# Designing a minibinder for a bacterial deaminase

The target is bacterial diaminohydroxyphosphoribosylaminopyrimidine deaminase: MNDDLRWMERCLELAALAAGRTAPNPMVGAVVVRDGVLLAEGFHERAGLAHAEVSALRKLDGRAEGATLYVSLEPCCHHGRTPPCTDALLRAGVRRVVIGMIDPNPLVCGRGVAILRSAGIEVVVGVHERACRELNRVYIAGVAERGALSERATLTS

The starting design is a 67-residue minibinder: RDRDRDRDRDRDRGGRVSSEEYIAAIIVLAQLAPSRGIDPEEAYRRLREARERNREAFREALRRFQQ

Predicted structure:
């Protein structure tokens, strides 16, 4: 728990390296730790590139058995052009995931956490949450705006 | 005086600036970086170095980026 704040601070620092480069995607950082030792770090460098979790795990050839993964935003769980980050975490063998904030994206919105927990992974949410939300204020506003437009479209159909 | 000596000797927290203060500064600089041409990597390095010295050095470093 005490170390969780320290490692999430590092996630926020990593996320912020991509300032100005990720929109409309959020700024996200991740670190992989085992037995108090930092094994790998990653961040989402810009739109179209790897998510923070995948960037970090690739440095370990996709394997992090028994490790804790820290990430500033809830891992994605939806299929797009790339497999979901939740799949990568499960295949990596992480034992514990510490998340700064839930992703307000309706396609995620707690589902990433649920998938990880149902697979037996310990999940802690809310470490430095205020800071994680503040870093991505623009992203959060954009998600809320798109949700409002989607509701209007539904009402007019 | 004795308290200051003990703190210097027994503490390794990257200076006297809390995690919350450090992160708040990182966030401010991330918000300013695109419009001000601030290199995030260099800016965060300077803040981290100032944090290790003391709170006043940290506030001065941050102030210079916010101008």

The site is largely helical. One target stretch offers charged Glu9, Arg10 and Glu13 beside nonpolar Leu12, Ala16 and Leu17; another offers His128, Ala131, Glu134 and Leu135. The binder faces them with helix 2 (including positions 19 to 36) and helix 3 (including 40 to 51).

All structures and binding changes here are computed predictions, not observations. Each variant is built on the best design so far, called the parent, and compared with it.

## S19T, I27M and Q31I

Is the interaction with the target likely to be reinforced by these helix 2 mutations?

Result: No, it is likely undermined. Thr19 keeps serine's hydrogen bond to target Glu9, and Ile31 reaches target Ala19. But position 27 trades target Ala131 and Glu134 for Ala16 and Met27, and the binder shifts, drawing its Ile23 off target Glu9 and His128. The new contacts apparently fail to compensate.

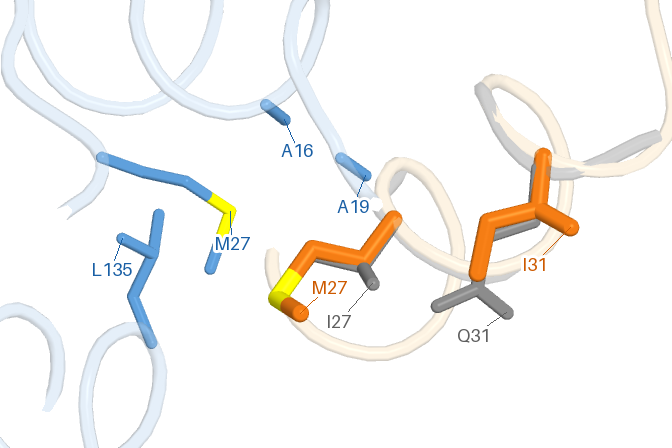
I27M and Q31I near target Ala16, Ala19, Met27 and Leu135, with the old binder overlaid on the new pose, old side chains gray, new ones orange and target residues blue. Throughout, dashed lines are the polar contacts of just the one model drawn; the description keeps to bonds found in a majority of the models.

## I26W, I27V and R51M

True or false: these mutations weaken predicted binding.

Result: True, and by a lot. Trp26 hydrogen-bonds to the backbone of target Leu12 and Glu13, which isoleucine only grazed. However, the shorter Val27 loses target Ala131, and uncharged Met51 gives up the salt bridge to target Glu9. Either loss could outweigh the tryptophan's gains.

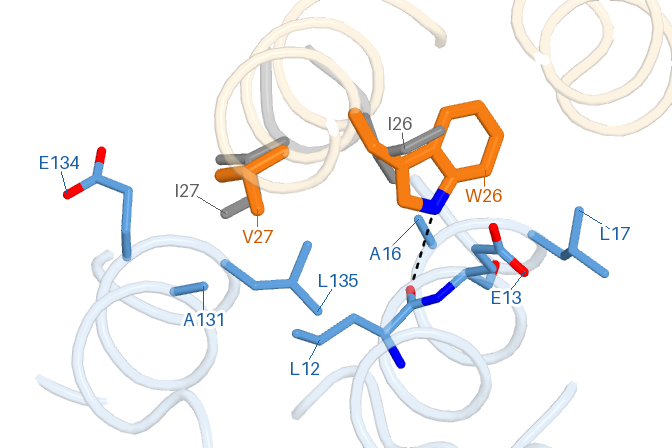
I27V and I26W with target Leu12, Glu13, Ala16, Ala131, Glu134 and Leu135.

## A33V and Y44R

What would you anticipate for binding from this pair?

Result: A predicted improvement. Val33 rests against target Ala19, which alanine hardly reached. Arg44 gives up tyrosine's contacts with target Ala16, keeps Leu17 and meets Glu13. Added nonpolar contact and a positive side chain near an acid could each help. Both mutations enter the new parent.

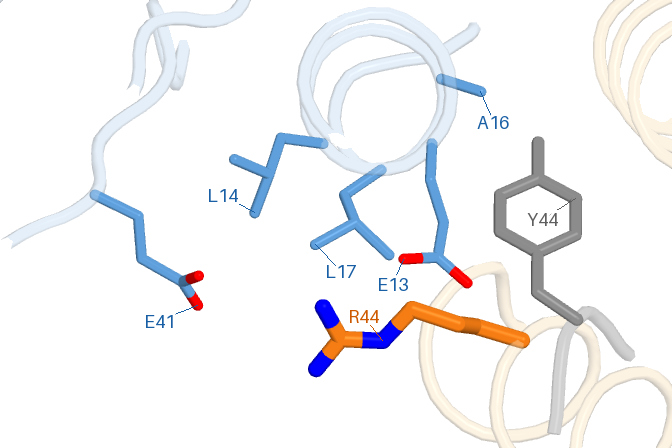
Y44R with target Glu13, Ala16 and Leu17.

## R3E, Y22K and R44A

Will the target be bound less tightly after these mutations?

Result: Yes, less tightly in the prediction. Position 3 stays off the interface. Lys22 forms a salt bridge with target Glu9 but loses tyrosine's hold on Glu13, which Ala44 also abandons. Binder Arg48 and Arg51 lose their salt bridges too, so the acidic patch seems less well served overall.

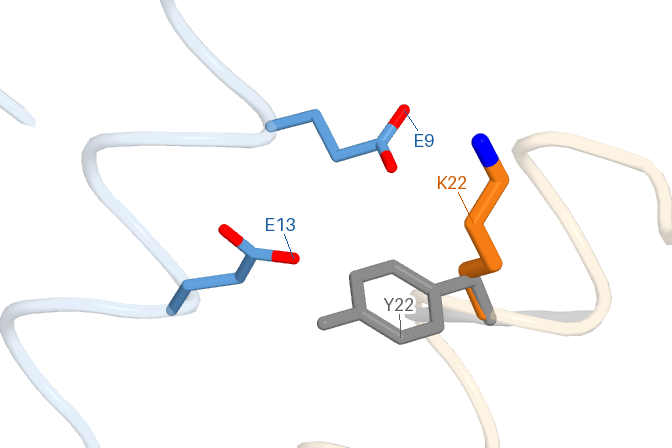
Y22K with target Glu9 and Glu13.

## S19R, R44Q and R64S

If these mutations were made, would binding suffer?

Result: No, it is predicted to improve. Where serine offered a hydrogen bond to target Glu9, the long, positive Arg19 forms a salt bridge and also lies against target Leu5, Arg6 and His128. Gln44 leaves target Leu17 but hydrogen-bonds to the Glu13 backbone. Position 64, in helix 4, makes no lasting contact either way. The credit cannot be divided, and all three mutations pass into the new parent.

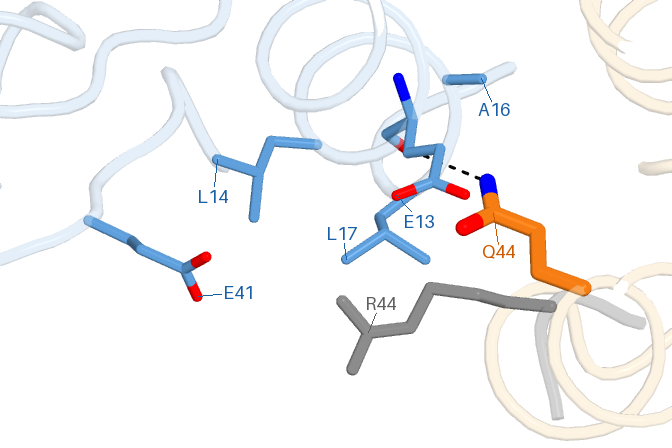
R44Q with target Glu13, Ala16 and Leu17.

## I26V, A30Q and P34I

Does this variant gain or lose affinity relative to the parent?

Result: It loses predicted affinity. Val26 still touches target Glu13, Gln30 extends from target Ala16 to Met27 and Leu135, and Ile34 adds target Ala19 to Gly20. The contacts alone do not explain the loss, though polar glutamine may sit poorly among nonpolar neighbors.

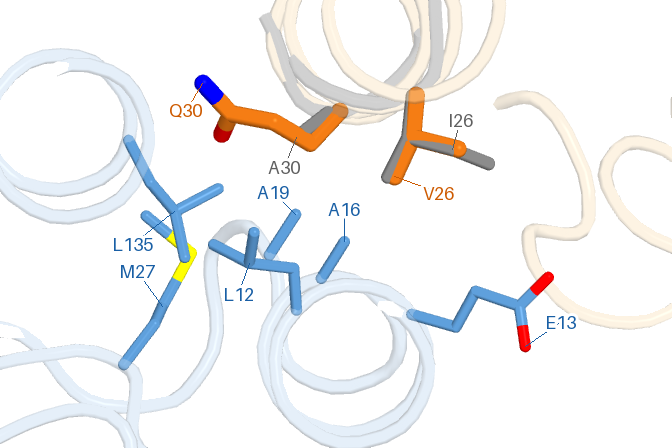
A30Q and I26V with target Glu13, Ala16, Met27 and Leu135.

## R19K and I26F

Are these mutations likely to reinforce the interaction?

Result: No, it is likely much undermined. Phe26 touches target Glu13 just as isoleucine does, while Lys19 keeps none of arginine's contacts with target Leu5, Arg6, Glu9 and His128. Charge alone seems insufficient here, perhaps because lysine lacks arginine's broad, flat tip.

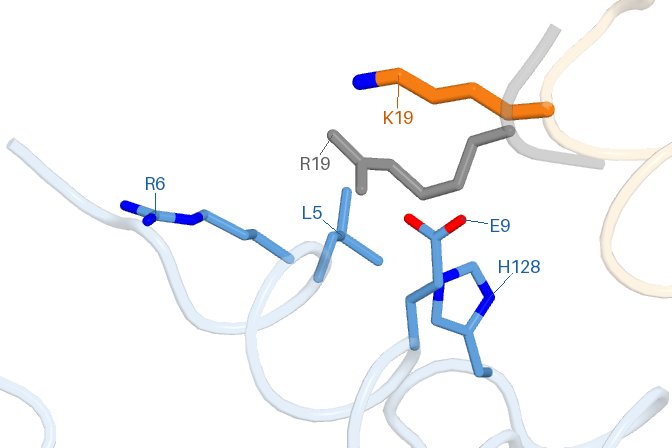
R19K with target Leu5, Arg6, Glu9 and His128.

## Y22F, Q44F and R51V

True or false: this variant is a weaker binder.

Result: True, it is predicted to be far weaker. Without its hydroxyl, Phe22 cannot hydrogen-bond to target Glu13. Phe44 exchanges glutamine's bond to that residue's backbone for contact with target Ala16 and Leu17, and Val51 loses target Glu9. Nonpolar side chains seem poor replacements for the partners of these acids.

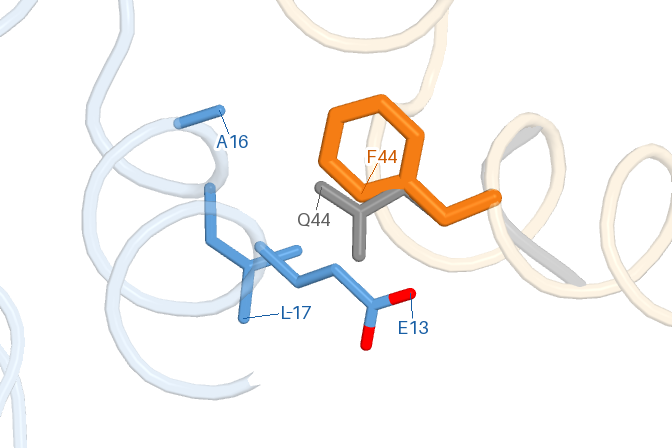
Q44F with target Glu13, Ala16 and Leu17.

## R19K, A30V and V33A

What outcome would you expect from these helix 2 mutations?

Result: A predicted decline. Lys19 pairs with target Asp3 in place of arginine's partners, and Ala33 all but loses target Ala19. Val30 adds target Ala19, Met27 and Leu135, but that apparently does not repay the losses.

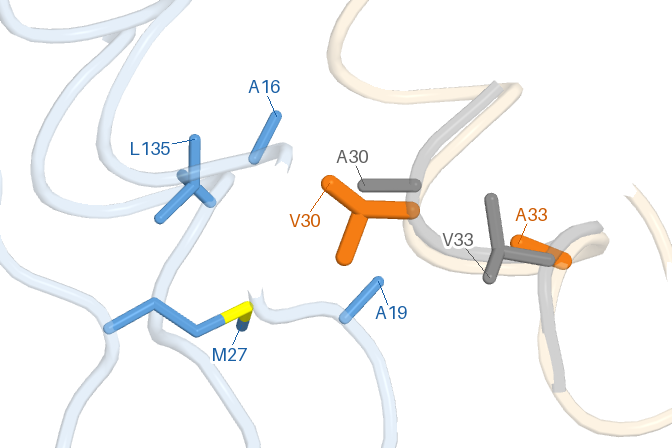
A30V and V33A with target Ala16, Ala19, Met27 and Leu135.

## R48K and R51M

Will the target be held less tightly after these helix 3 mutations?

Result: Yes, much less tightly in the model. Lys48 no longer sits near the like charge of target Arg10, but the salt bridges from position 48 to target Glu13 and from 51 to Glu9 vanish. Both new side chains touch target Leu17, and the binder settles differently. The arginines may help hold it in register.

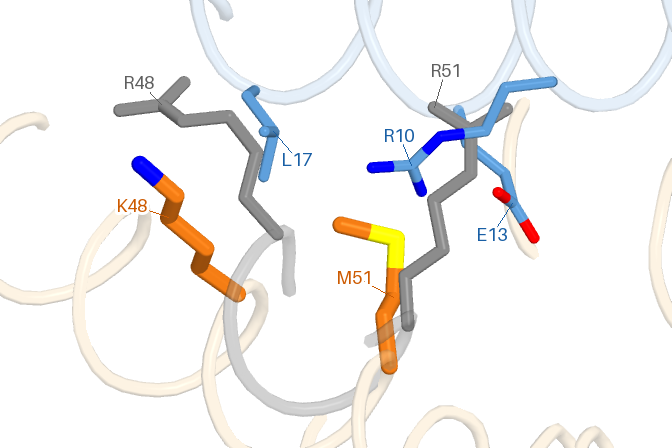
R51M and R48K with target Arg10, Glu13 and Leu17, the old binder overlaid on the new pose.

## R19H and E41K

Would binding suffer from this pair?

Result: Yes, it is predicted to suffer. The shorter, mostly neutral His19 retains only a hydrogen bond to target Glu9, losing the salt bridge and arginine's wider reach. Lys41 meets target Leu17 more fully than glutamate does, seemingly too little to compensate.

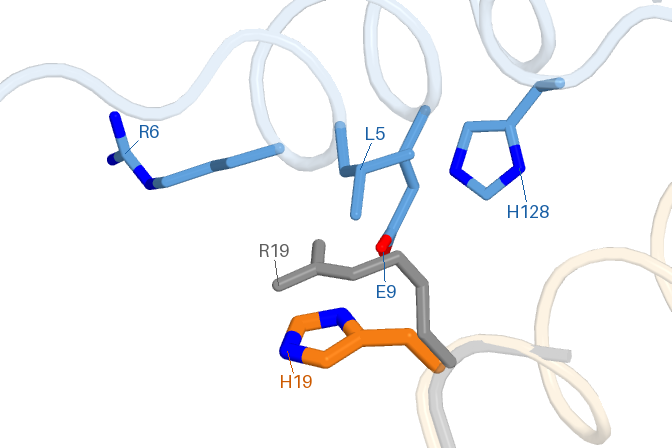
R19H with target Leu5, Arg6, Glu9 and His128.

## I27M and Q44K

Is affinity gained or lost with these mutations?

Result: Much of it is lost in the prediction. Binder Met27 keeps isoleucine's partners, target Ala131, Glu134 and Leu135. Lys44 touches target Glu13 and Leu17 without glutamine's backbone hydrogen bond, and binder Ala30 leaves target Ala16. These modest changes do not readily explain so large a drop.

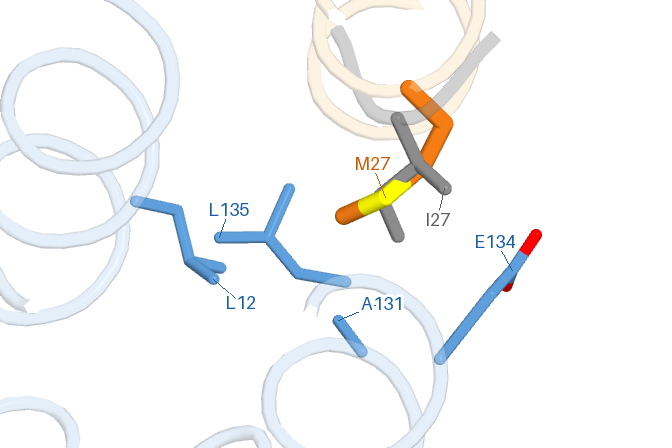
I27M with target Leu12, Ala131, Glu134 and Leu135.

## P40Y and Q44R

Is this helix 3 pair likely to strengthen the interaction?

Result: No, it is likely left about as it is. Tyr40 keeps proline's contact with target Leu17, adds Ala16 and takes over the hydrogen bond to the Glu13 backbone. Arg44 forms a salt bridge with target Glu13 but approaches the positive Arg10. Gains and costs may cancel, and the parent stays.

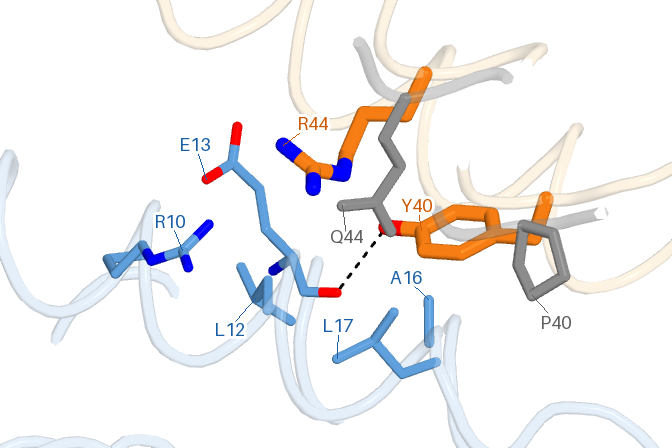
P40Y and Q44R with target Arg10, Glu13, Ala16 and Leu17.

## I27M, P40R and R51L

True or false: these mutations make a weaker binder.

Result: True, far weaker by prediction. None of the new side chains stays in touch with the target. Position 27 loses target Ala131, Glu134 and Leu135, position 40 loses Leu17, and position 51 loses Glu9. The binder moves, plausibly because both helices lose footholds at once.

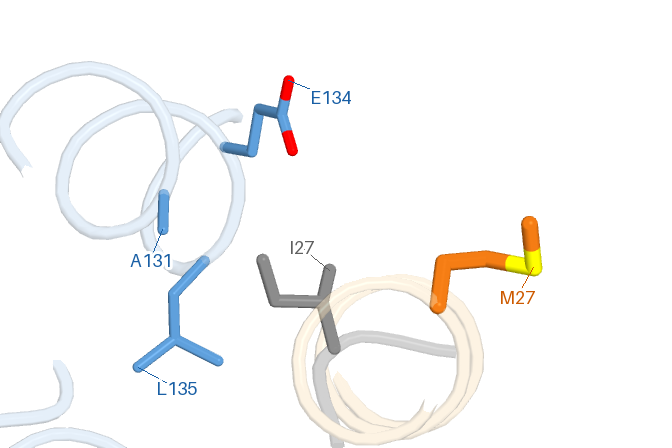
I27M with target Ala131, Glu134 and Leu135.

## A30L and P40Q

What would you anticipate if you tried this pair?

Result: A steep predicted decline. Leu30 adds target Ala19, Met27 and Leu135, and Gln40 adds target Ala16. Meanwhile binder Ile26, Ile27 and Pro34 lose target Glu13, Leu135 and Gly20, respectively. The bulkier leucine may win its contacts at its neighbors' expense.

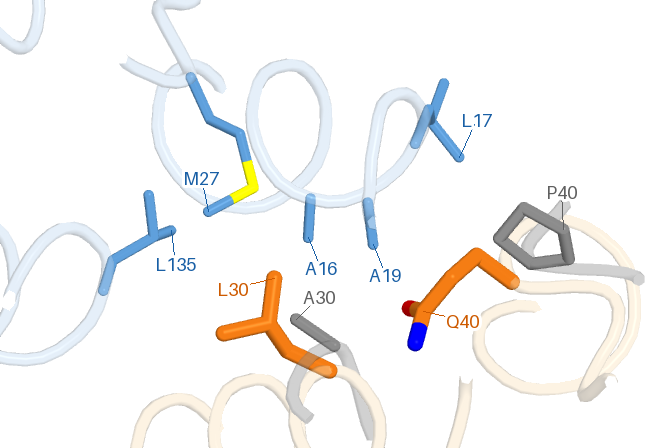
A30L and P40Q with target Ala16, Leu17, Ala19, Met27 and Leu135.

## A30F and Q44Y

Will these aromatic side chains loosen the hold on the target?

Result: Yes, the modelled hold is much looser. Phe30 trades target Ala16 for Ala19, Met27 and Leu135. Tyr44 lies against target Ala16 and Leu17, giving up the hydrogen bond to the Glu13 backbone. That lost bond or too much bulk at 30 could be responsible.

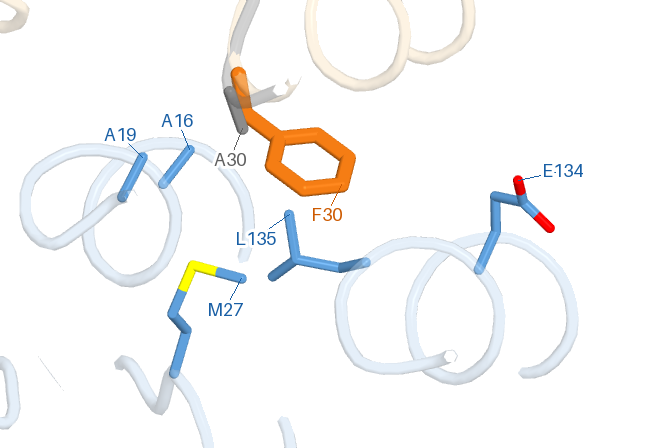
A30F with target Ala16, Ala19, Met27 and Leu135.

## Y22K, R36K and Q44E

If these mutations were made, would binding be harmed?

Result: Yes, badly, according to the prediction. Position 36 remains out of contact. Lys22 again pairs with target Glu9 at the cost of Glu13. Glu44 replaces a hydrogen bond with a negative charge beside target Glu13, and binder Arg48 loses its salt bridge there. Repulsion probably contributes.

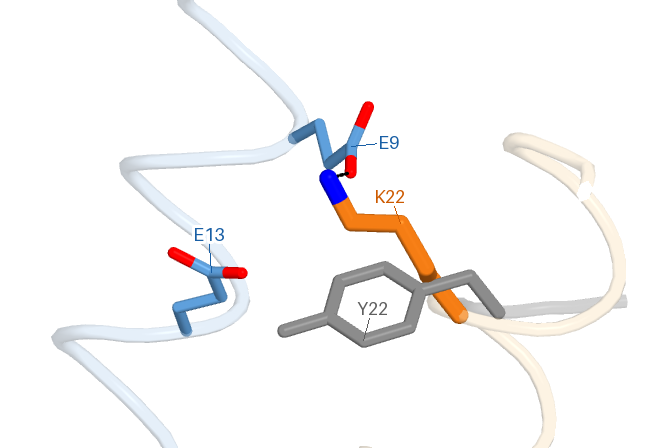
Y22K with target Glu9 and Glu13.

## I23D and I27A

Does this helix 2 pair gain or lose affinity against the parent?

Result: It loses a great deal of predicted affinity. Asp23 gives up target Glu9, Leu12 and His128 and merely brushes Arg137, while the small Ala27 loses target Ala131, Glu134 and Leu135. The binder adopts another pose, suggesting that the isoleucines together form a nonpolar anchor.

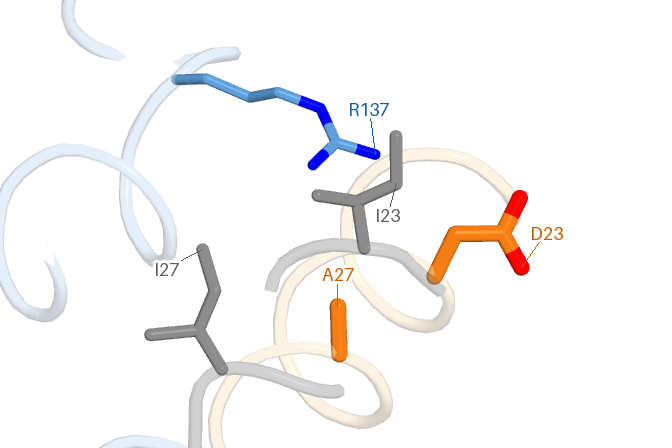
I23D and I27A with target Arg137, the old binder overlaid on the new pose.

## E41P and R51H

Is the interaction likely to be reinforced by these helix 3 mutations?

Result: No, it is likely undermined. Pro41 gains fuller contact with target Leu17, but His51 makes no salt bridge to target Glu9. Binder Arg19 also slips from target Leu5 and His128, and binder Tyr22 from Glu9. Arg51 may help steady this whole region.

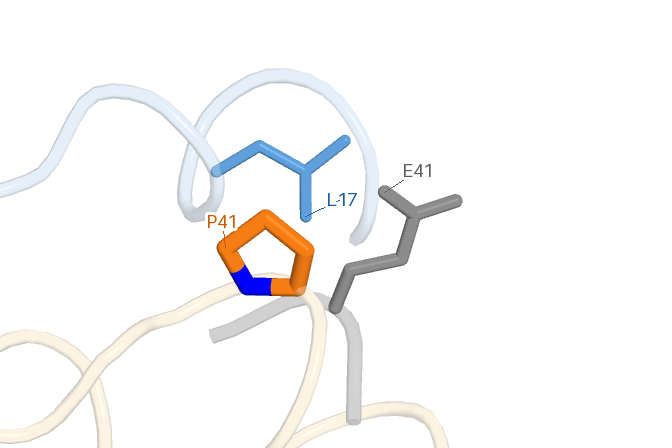
E41P with target Leu17.

## What this target wants from a binder

The best design is the S19R, R44Q and R64S variant. It differs from the start by S19R, A33V, Y44Q and R64S, is predicted to bind far better, and has a confidently modelled interface.

Its sequence is: RDRDRDRDRDRDRGGRVSREEYIAAIIVLAQLVPSRGIDPEEAQRRLREARERNREAFREALRSFQQ

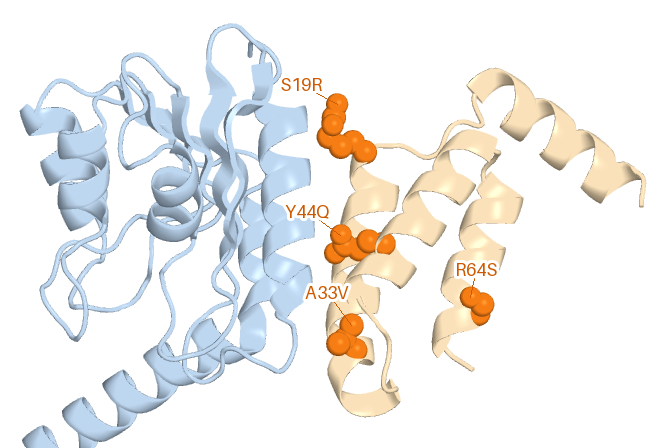
The final complex, with the target pale blue, the binder pale orange and side chains that differ from the start as orange spheres.

Because mutations come in groups, these lessons are inferences. Around target Glu9 and Glu13, the predictions favor long, positive side chains and hydrogen-bond donors: binder Arg19 and Arg51 for Glu9, and Tyr22, Gln44 and Arg48 for Glu13. Every variant replacing Arg19, Arg51 or Tyr22 fares worse. Arginine also serves at 44 when accompanied by Tyr40.

Along helix 2, the predictions favor branched nonpolar side chains: Ile23 against target Leu12 and His128, Ile26 against Glu13, Ile27 against Ala131, Glu134 and Leu135, and Val33 against Ala19. Compact binder residues complete the fit, with Ala30 at target Ala16, Pro34 at Gly20 and Pro40 at Leu17.

The predictions argue against enlarging position 30, replacing the isoleucines, substituting lysine for the interface arginines, or placing an acid beside target Glu13. They favor keeping this polar network and nonpolar anchor intact over adding contacts at their expense.